# Side-chain replacements in an antibody Fv modelled against a DUF1722 protein

The target was a bacterial DUF1722 domain-containing protein.

Target sequence: MNDNKKISQKLWAQNKYLVLSKSQKIYKDIRALLKKEDIAPDEVQLLIDQAIKLEENPKEVINSLQHIWGYFKNCAEKNAKEKFLNMIELYKYGKINKKEILIYLLTLLKKYPNKYLEDSNIFKEEEN

Starting Fv: VH: QVQLQQPGAELVKPGASVKLSCKASGYTFTDYYMHWVKQRPGHGLEWIGEINPRSGNTNYNEKIQKKATLTADKSSSTAFMQLSSLTSEDSAVYYCARAYAHIVLDVWGAGTTVTVSS VL: DILLTQSPAILSVSPGERVSFSCRASQSVLPLLHWYQQRTNGSPRLLIKYATTSMSGIPSRFSGSGSGTDFTLSINSVESEDIANYYCQQTFDFPYTFGSGTKLEIK

Predicted complex (target, then binder):
Amino acid sequence: MNDNKKISQKLWAQNKYLVLSKSQKIYKDIRALLKKEDIAPDEVQLLIDQAIKLEENPKEVINSLQHIWGYFKNCAEKNAKEKFLNMIELYKYGKINKKEILIYLLTLLKKYPNKYLEDSNIFKEEEN
Amino acid sequence: QVQLQQPGAELVKPGASVKLSCKASGYTFTDYYMHWVKQRPGHGLEWIGEINPRSGNTNYNEKIQKKATLTADKSSSTAFMQLSSLTSEDSAVYYCARAYAHIVLDVWGAGTTVTVSS
Amino acid sequence: DILLTQSPAILSVSPGERVSFSCRASQSVLPLLHWYQQRTNGSPRLLIKYATTSMSGIPSRFSGSGSGTDFTLSINSVESEDIANYYCQQTFDFPYTFGSGTKLEIK
């Protein structure tokens, strides 16, 4: 794997769930881009930046958060799933913000560490 | 206006049970977990447990002697805590509190003072 | 259990002074630490959620700071209505726990 492809794949790994939370279309465009042999990291960064500028879309947010939940569904305690699903429902109706669900997922990540998620930029705003 | 109404006082004999009520108004009862908190005179606050009023599922403080059973009635928007086998150590103020995002106790009842006396 | 240690037990200050309340957790609870005020004969009142976020309607003289294990509630100019007990609470992991409290007294 050349340096450009290695850098591009790391950049993607760090931003996959953030991009998915914004646009499934841009998510797919980046995956297609990463299949090319001659990939430049700045092409990947450009698409990530486009996704970041998009307005929040609850459907896209929920889809991304559910993918992240998948890392915990087999290790989390019985009540964790109920809390997550209830928070998703409240988010759908504007009763809580995306921030509250990400904070909850961070508590699970602290309890059940996962390096891939720890490096994911979707959590970075909530750590401050 | 969001409110949690609790009776002010309950006088009970040792060994008896009491069922404390917490009537919610001004919000959708099933959207928020309800927590219960104990405060003994001269002591701080102790978390008893929580209930999801939608499902009836509960989590209790497993590090204290189990005294409480939490229930919720959706039709009356009322949460209940039954305390059993009461002793003088159960004499306390018991609060219900609504939980924003399940974990932030943003609205509290005025508390029910339970007095256990022989 | 996550132990929350609040210090000091009693703060006695004059009106207009700046005060700080300390809460130390036995392990990281970031950012799930909340501050409550309880006046004599009153129920607890949420002041600060998530360590630093002030609730609507809370006077601007109250602020929260810290992360991980060390947290601070501050009042930049104490008023007589601030006479109360102050509690921190963690909701990171079961059982949720409160600190032992700090009593604020006004000279």

The site was largely helical, with charged residues (Glu82, Lys83, Glu100, Lys111) alongside nonpolar ones (Met87, Leu90, Ile96, Ile103). All structures and binding outcomes were computer predictions, not measurements.

Numbering is sequential along each chain. Binder residues are marked VH or VL, and unmarked residues are the target's. Each step modified the template, the best design up to that point, and was compared with it.

## Step 1: VH Y100Q and VL L32N/Y50K

This variant showed a large loss of predicted affinity. It could not be placed reliably on the target. In the template, VH Tyr100 had lain against Ile96 and Glu100, VL Leu32 against Ile103 and Thr107, and VL Tyr50 against Glu100 and Ile103. Polar replacements probably removed useful packing surface, though their separate effects were unresolved.

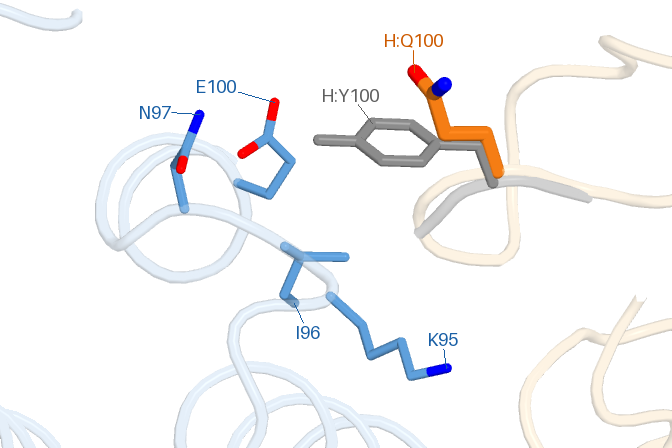
VH Y100Q overlaid on the template's pose near Ile96 and Glu100, with the old side chain gray, the new one orange and target residues blue. In every panel, a dashed line is a polar contact in that particular model; only those that persist from model to model count as bonds in the text.

## Step 2: VH I103F and VL P31M

Together, these replacements pushed predicted binding upward. VH Ile103 in CDR-H3 had only grazed Lys83, whereas phenylalanine reached the target's Ile103, Tyr104 and Thr107. In CDR-L1, methionine turned the marginal contact of VL Pro31 with target Ile103 into packing. Fuller coverage of this nonpolar patch plausibly explained the gain, and the pair entered the template.

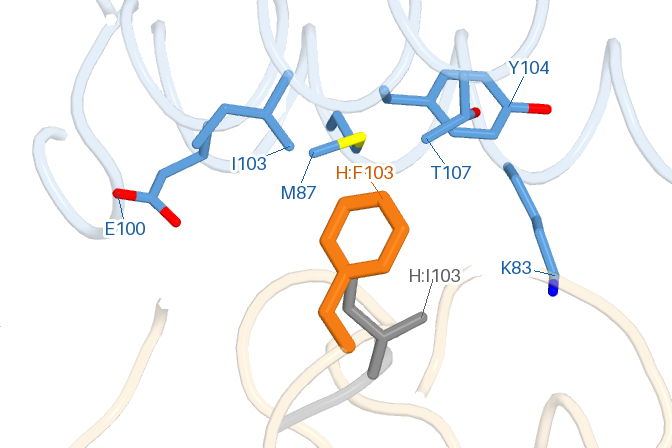
VH I103F with target Lys83, Ile103, Tyr104 and Thr107.

## Step 3: VL Y50D

The Y50D variant's predicted engagement with the target faded. VL Tyr50 in CDR-L2 had hydrogen-bonded to Glu100 and rested against it and Ile103. Aspartate gave up these contacts and put a negative charge near Glu100, which a new salt bridge from VL Lys49 to that glutamate apparently could not offset. Tyrosine was retained.

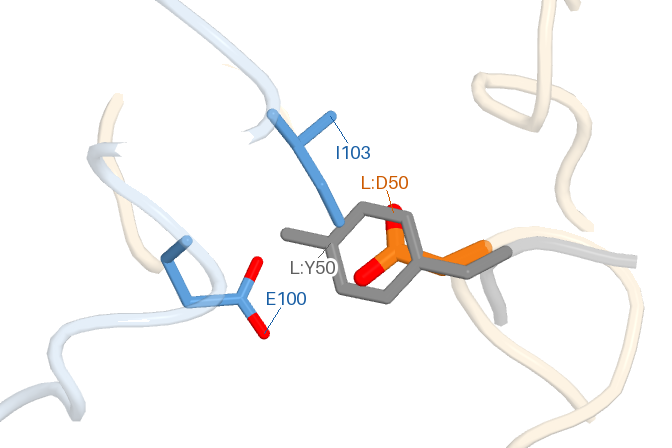
VL Y50D with target Glu100 and Ile103.

## Step 4: VH H102G

The modelled affinity of H102G came out about even with the template's. VH His102 in CDR-H3 had touched Lys83, Asn86 and Met87. Glycine kept only a backbone hydrogen bond to Lys83, while VH Tyr33 picked up Asn86 and VH Phe103 picked up Met87. The imidazole thus seemed dispensable, but the template was unchanged.

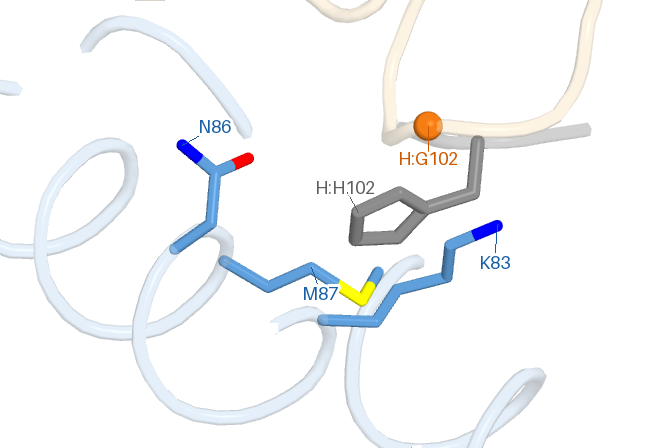
VH H102G with target Lys83, Asn86 and Met87.

## Step 5: VH S55Y/A101F and VL L30W

Compared with the template, this binder showed a steep drop in predicted affinity. No dependable binding mode emerged. VH Ser55 had hydrogen-bonded to Glu82, VH Ala101 had abutted Glu100, and VL Leu30 had met Leu106 and Lys110. Bulky aromatics may have crowded one or more of these positions, and all were discarded.

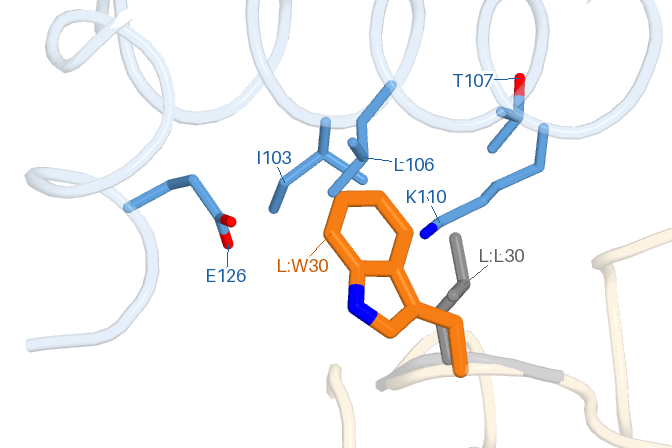
VL L30W overlaid on the template's pose near Leu106 and Lys110.

## Step 6: VH H102D

H102D gave a gain in predicted affinity. Aspartate relinquished the histidine's contacts with Asn86 and Met87 but formed a salt bridge with Lys83. VH Arg54 now hydrogen-bonded to Asn86, and VH Phe103 covered Met87. Since glycine had made little difference, the benefit probably came from the added charge rather than the smaller size. This variant became the template.

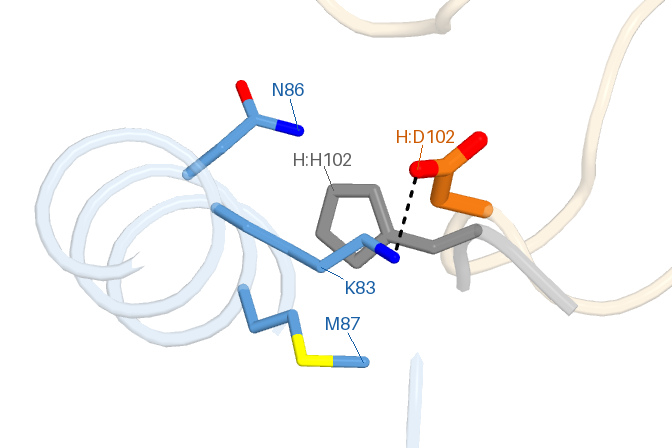
VH H102D with target Lys83, Asn86 and Met87.

## Step 7: VL M31I/T53Q/F94Y

These replacements moved predicted binding upward. VL Ile31 lay against target Ile103 as methionine had, while VL positions 53 and 94 still only brushed Lys99 and Lys83, respectively. VH Tyr33 lost its hydrogen bond to Glu82. The contacts did not explain the gain, and all three replacements were carried forward.

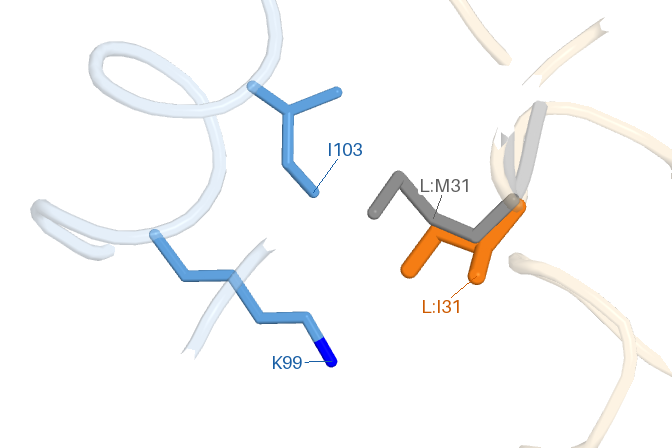
VL M31I with target Lys99 and Ile103.

## Step 8: VH D102Y

The D102Y variant's modelled engagement fell sharply. Tyrosine touched Lys83, Asn86 and Met87 and hydrogen-bonded to Asn86, but the salt bridge from this position was gone, although VH Glu50 now paired with Lys83. Broader contact appeared a poor substitute for a well-placed charge, and the ring's bulk may have added to the cost. Aspartate stayed.

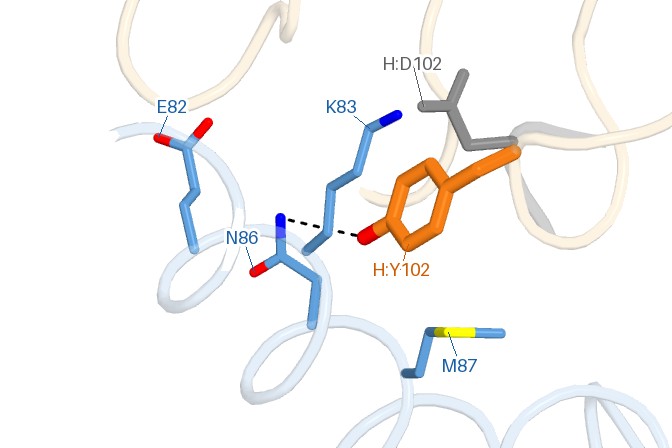
VH D102Y with target Lys83, Asn86 and Met87.

## Step 9: VH T28A/Y100E and VL I31R

Set against the template, this variant's predicted affinity came out behind. VL Arg31 kept contact with target Ile103 and added a salt bridge to Glu126. However, VH Glu100 hardly reached Ile96, losing the tyrosine's packing there and on target Glu100. VH Ala28 lost a faint contact with Lys95, and the VH Asp31 salt bridge to that lysine also disappeared. Removal of the aromatic ring was a plausible cause, and none of the replacements was kept.

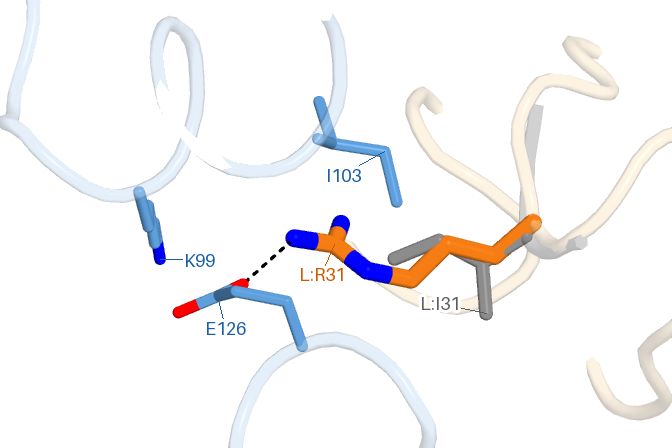
VL I31R with target Ile103 and Glu126.

## Step 10: VH Y32H/Y100Q

The binder carrying Y32H/Y100Q showed a large loss of computed affinity. VH position 32 made no persistent target contact with either side chain. VH Gln100 no longer held Ile96 or Glu100, and the salt bridge from VH Asp102 to Lys83 broke. This again pointed to VH Tyr100, without isolating it, and the template stood.

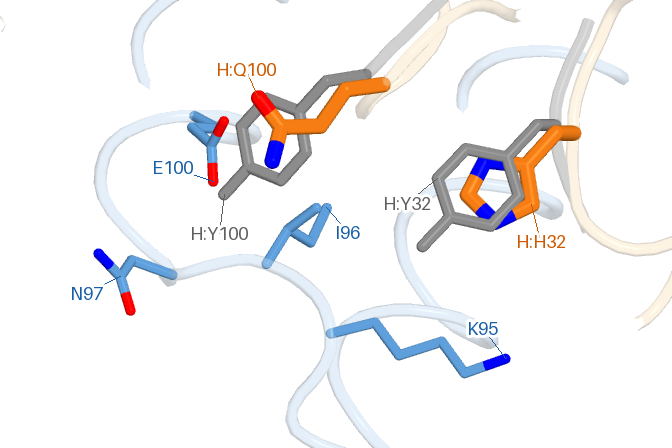
VH Y32H/Y100Q with target Lys95, Ile96, Asn97 and Glu100.

## Step 11: VH D31S/Y33P/R54Y

This combination produced a large decline in predicted affinity. VH Ser31 exchanged the aspartate's Lys95 salt bridge and Leu90 contact for a backbone hydrogen bond to Asn86. VH Tyr54 lost the arginine's bond to Asn86, while VH Pro33, like the tyrosine before it, only skimmed the target. The VH Asp102 salt bridge also vanished. Erosion of this polar network was the likely cause, and the set was dropped.

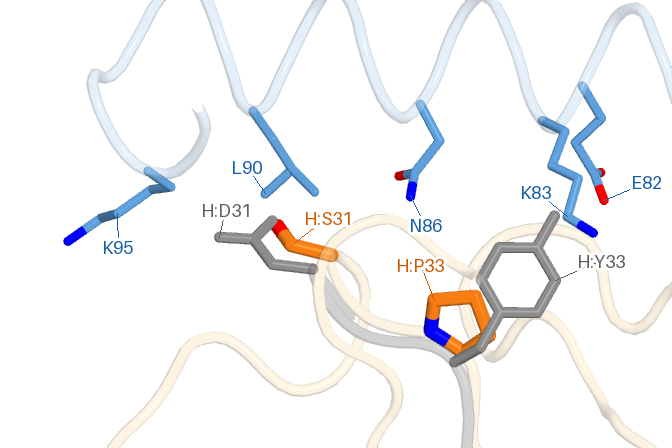
VH D31S/Y33P with target Glu82, Asn86, Leu90 and Lys95.

## Step 12: VH Y33R and VL L32R

The two arginines drove predicted binding far downward. The Fv adopted another pose, with VH Arg33 paired to Asp38 and VL Arg32 to Glu43. Previously, VH Tyr33 had sat loosely by Glu82, Lys83 and Asn86, and VL Leu32 against target Ile103. Long cationic side chains may have fitted poorly beside a lysine and a nonpolar patch. Neither was retained.

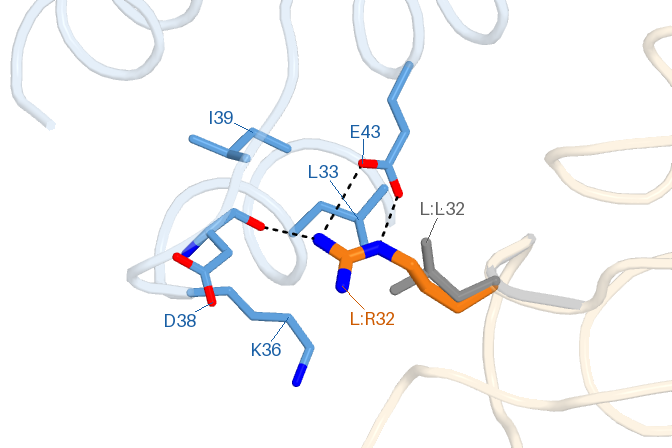
VL L32R near Leu33, Asp38 and Glu43, with the template overlaid on the new pose.

## Step 13: VH R54D/S55E/Y100V

This variant's predicted engagement weakened greatly. The modelling yielded no trustworthy complex. VH Arg54 and VH Ser55 in CDR-H2 had hydrogen-bonded to Asn86 and Glu82, respectively. Carboxylates there could have repelled Glu82, and valine may have been too short to span Ile96 and Glu100 as VH Tyr100 did. The template was kept.

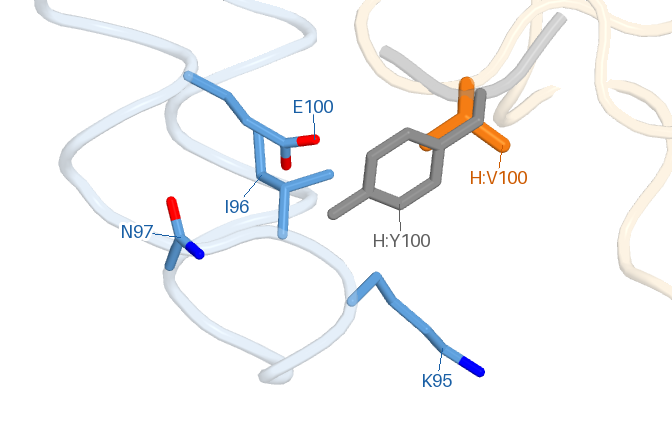
VH Y100V with target Ile96 and Glu100.

## Step 14: VH D102Q and VL F92Y/Y94D

The computed affinity of this variant trailed the template's. VH Gln102 touched Lys83 and Met87 and hydrogen-bonded to Asn86, but could not form a salt bridge. In CDR-L3, VL Tyr92 kept the phenylalanine's contact with Thr107 but not Lys110, and VL Asp94 lost a light contact with Lys83. The result fitted a preference for charge at VH position 102, though the VL replacements may have contributed. None was adopted.

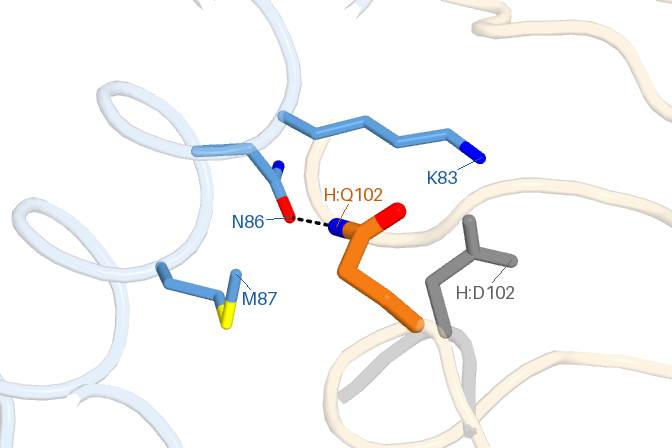
VH D102Q with target Lys83, Asn86 and Met87.

## Step 15: VH S55N

Relative to the template, S55N showed essentially no change in predicted affinity. Asparagine preserved the serine's hydrogen bond to Glu82, suggesting that either small, neutral donor sufficed. Serine remained.

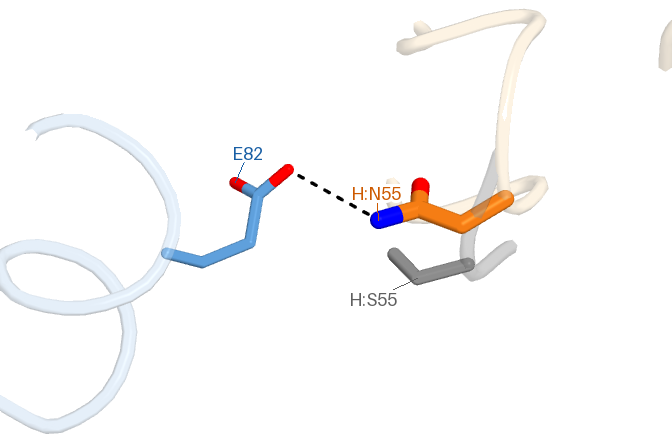
VH S55N with target Glu82.

## Step 16: VL Y94V

Y94V gave approximate parity in predicted affinity. VL Tyr94 had made only glancing contact with Lys83, and valine made no lasting contact, so the ring seemed to add little. The template was unchanged.

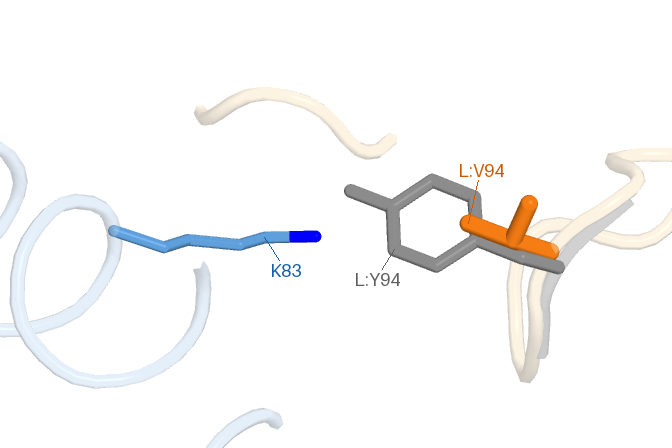
VL Y94V with target Lys83.

## The resulting design and the target's preferences

The best design was that of step 7, carrying VH H102D/I103F and VL P31I/T53Q/F94Y. Its interface was modelled with confidence, and its predicted affinity far exceeded that of the starting Fv.

Final Fv: VH: QVQLQQPGAELVKPGASVKLSCKASGYTFTDYYMHWVKQRPGHGLEWIGEINPRSGNTNYNEKIQKKATLTADKSSSTAFMQLSSLTSEDSAVYYCARAYADFVLDVWGAGTTVTVSS VL: DILLTQSPAILSVSPGERVSFSCRASQSVLILLHWYQQRTNGSPRLLIKYATQSMSGIPSRFSGSGSGTDFTLSINSVESEDIANYYCQQTFDYPYTFGSGTKLEIK

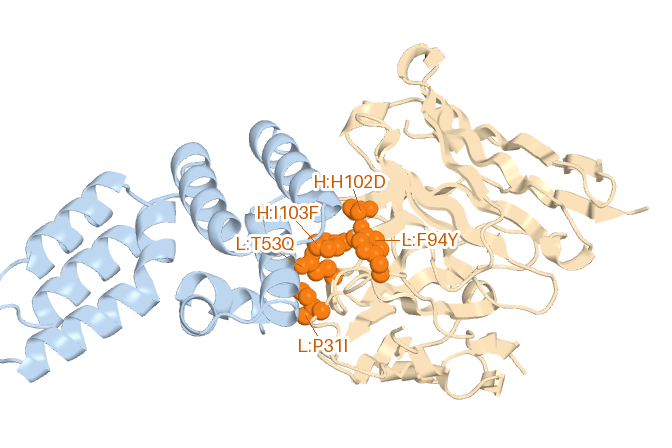
The final complex, with the target pale blue, the binder pale orange and side chains that differ from the start as orange spheres.

The predictions favored nonpolar coverage around target Ile103, with VH Phe103 also reaching Met87 and Tyr104, and aliphatic side chains at VL positions 30 to 32. Tyrosine was preferred at VL position 50, beside Glu100. It also appeared important at VH position 100, against Ile96 and Glu100, although it was never replaced alone.

Around this core, the favored design paired carboxylates with lysines: VH Asp102 with Lys83, the best-supported case, VH Asp31 with Lys95, and VL Asp93 with Lys111. Glu82 was met by small, neutral donors at VH positions 52, 55 and 57, Asn86 by VH Arg54, and Thr107 and Lys110 by VL Phe92. VL position 94 tolerated valine in place of tyrosine.

The predictions argued against an acid facing Glu100 and against tyrosine at VH position 102. On the weaker evidence of combined replacements, they also disfavored acids near Glu82, polar side chains at VL position 32, and added aromatic bulk at closely fitted positions.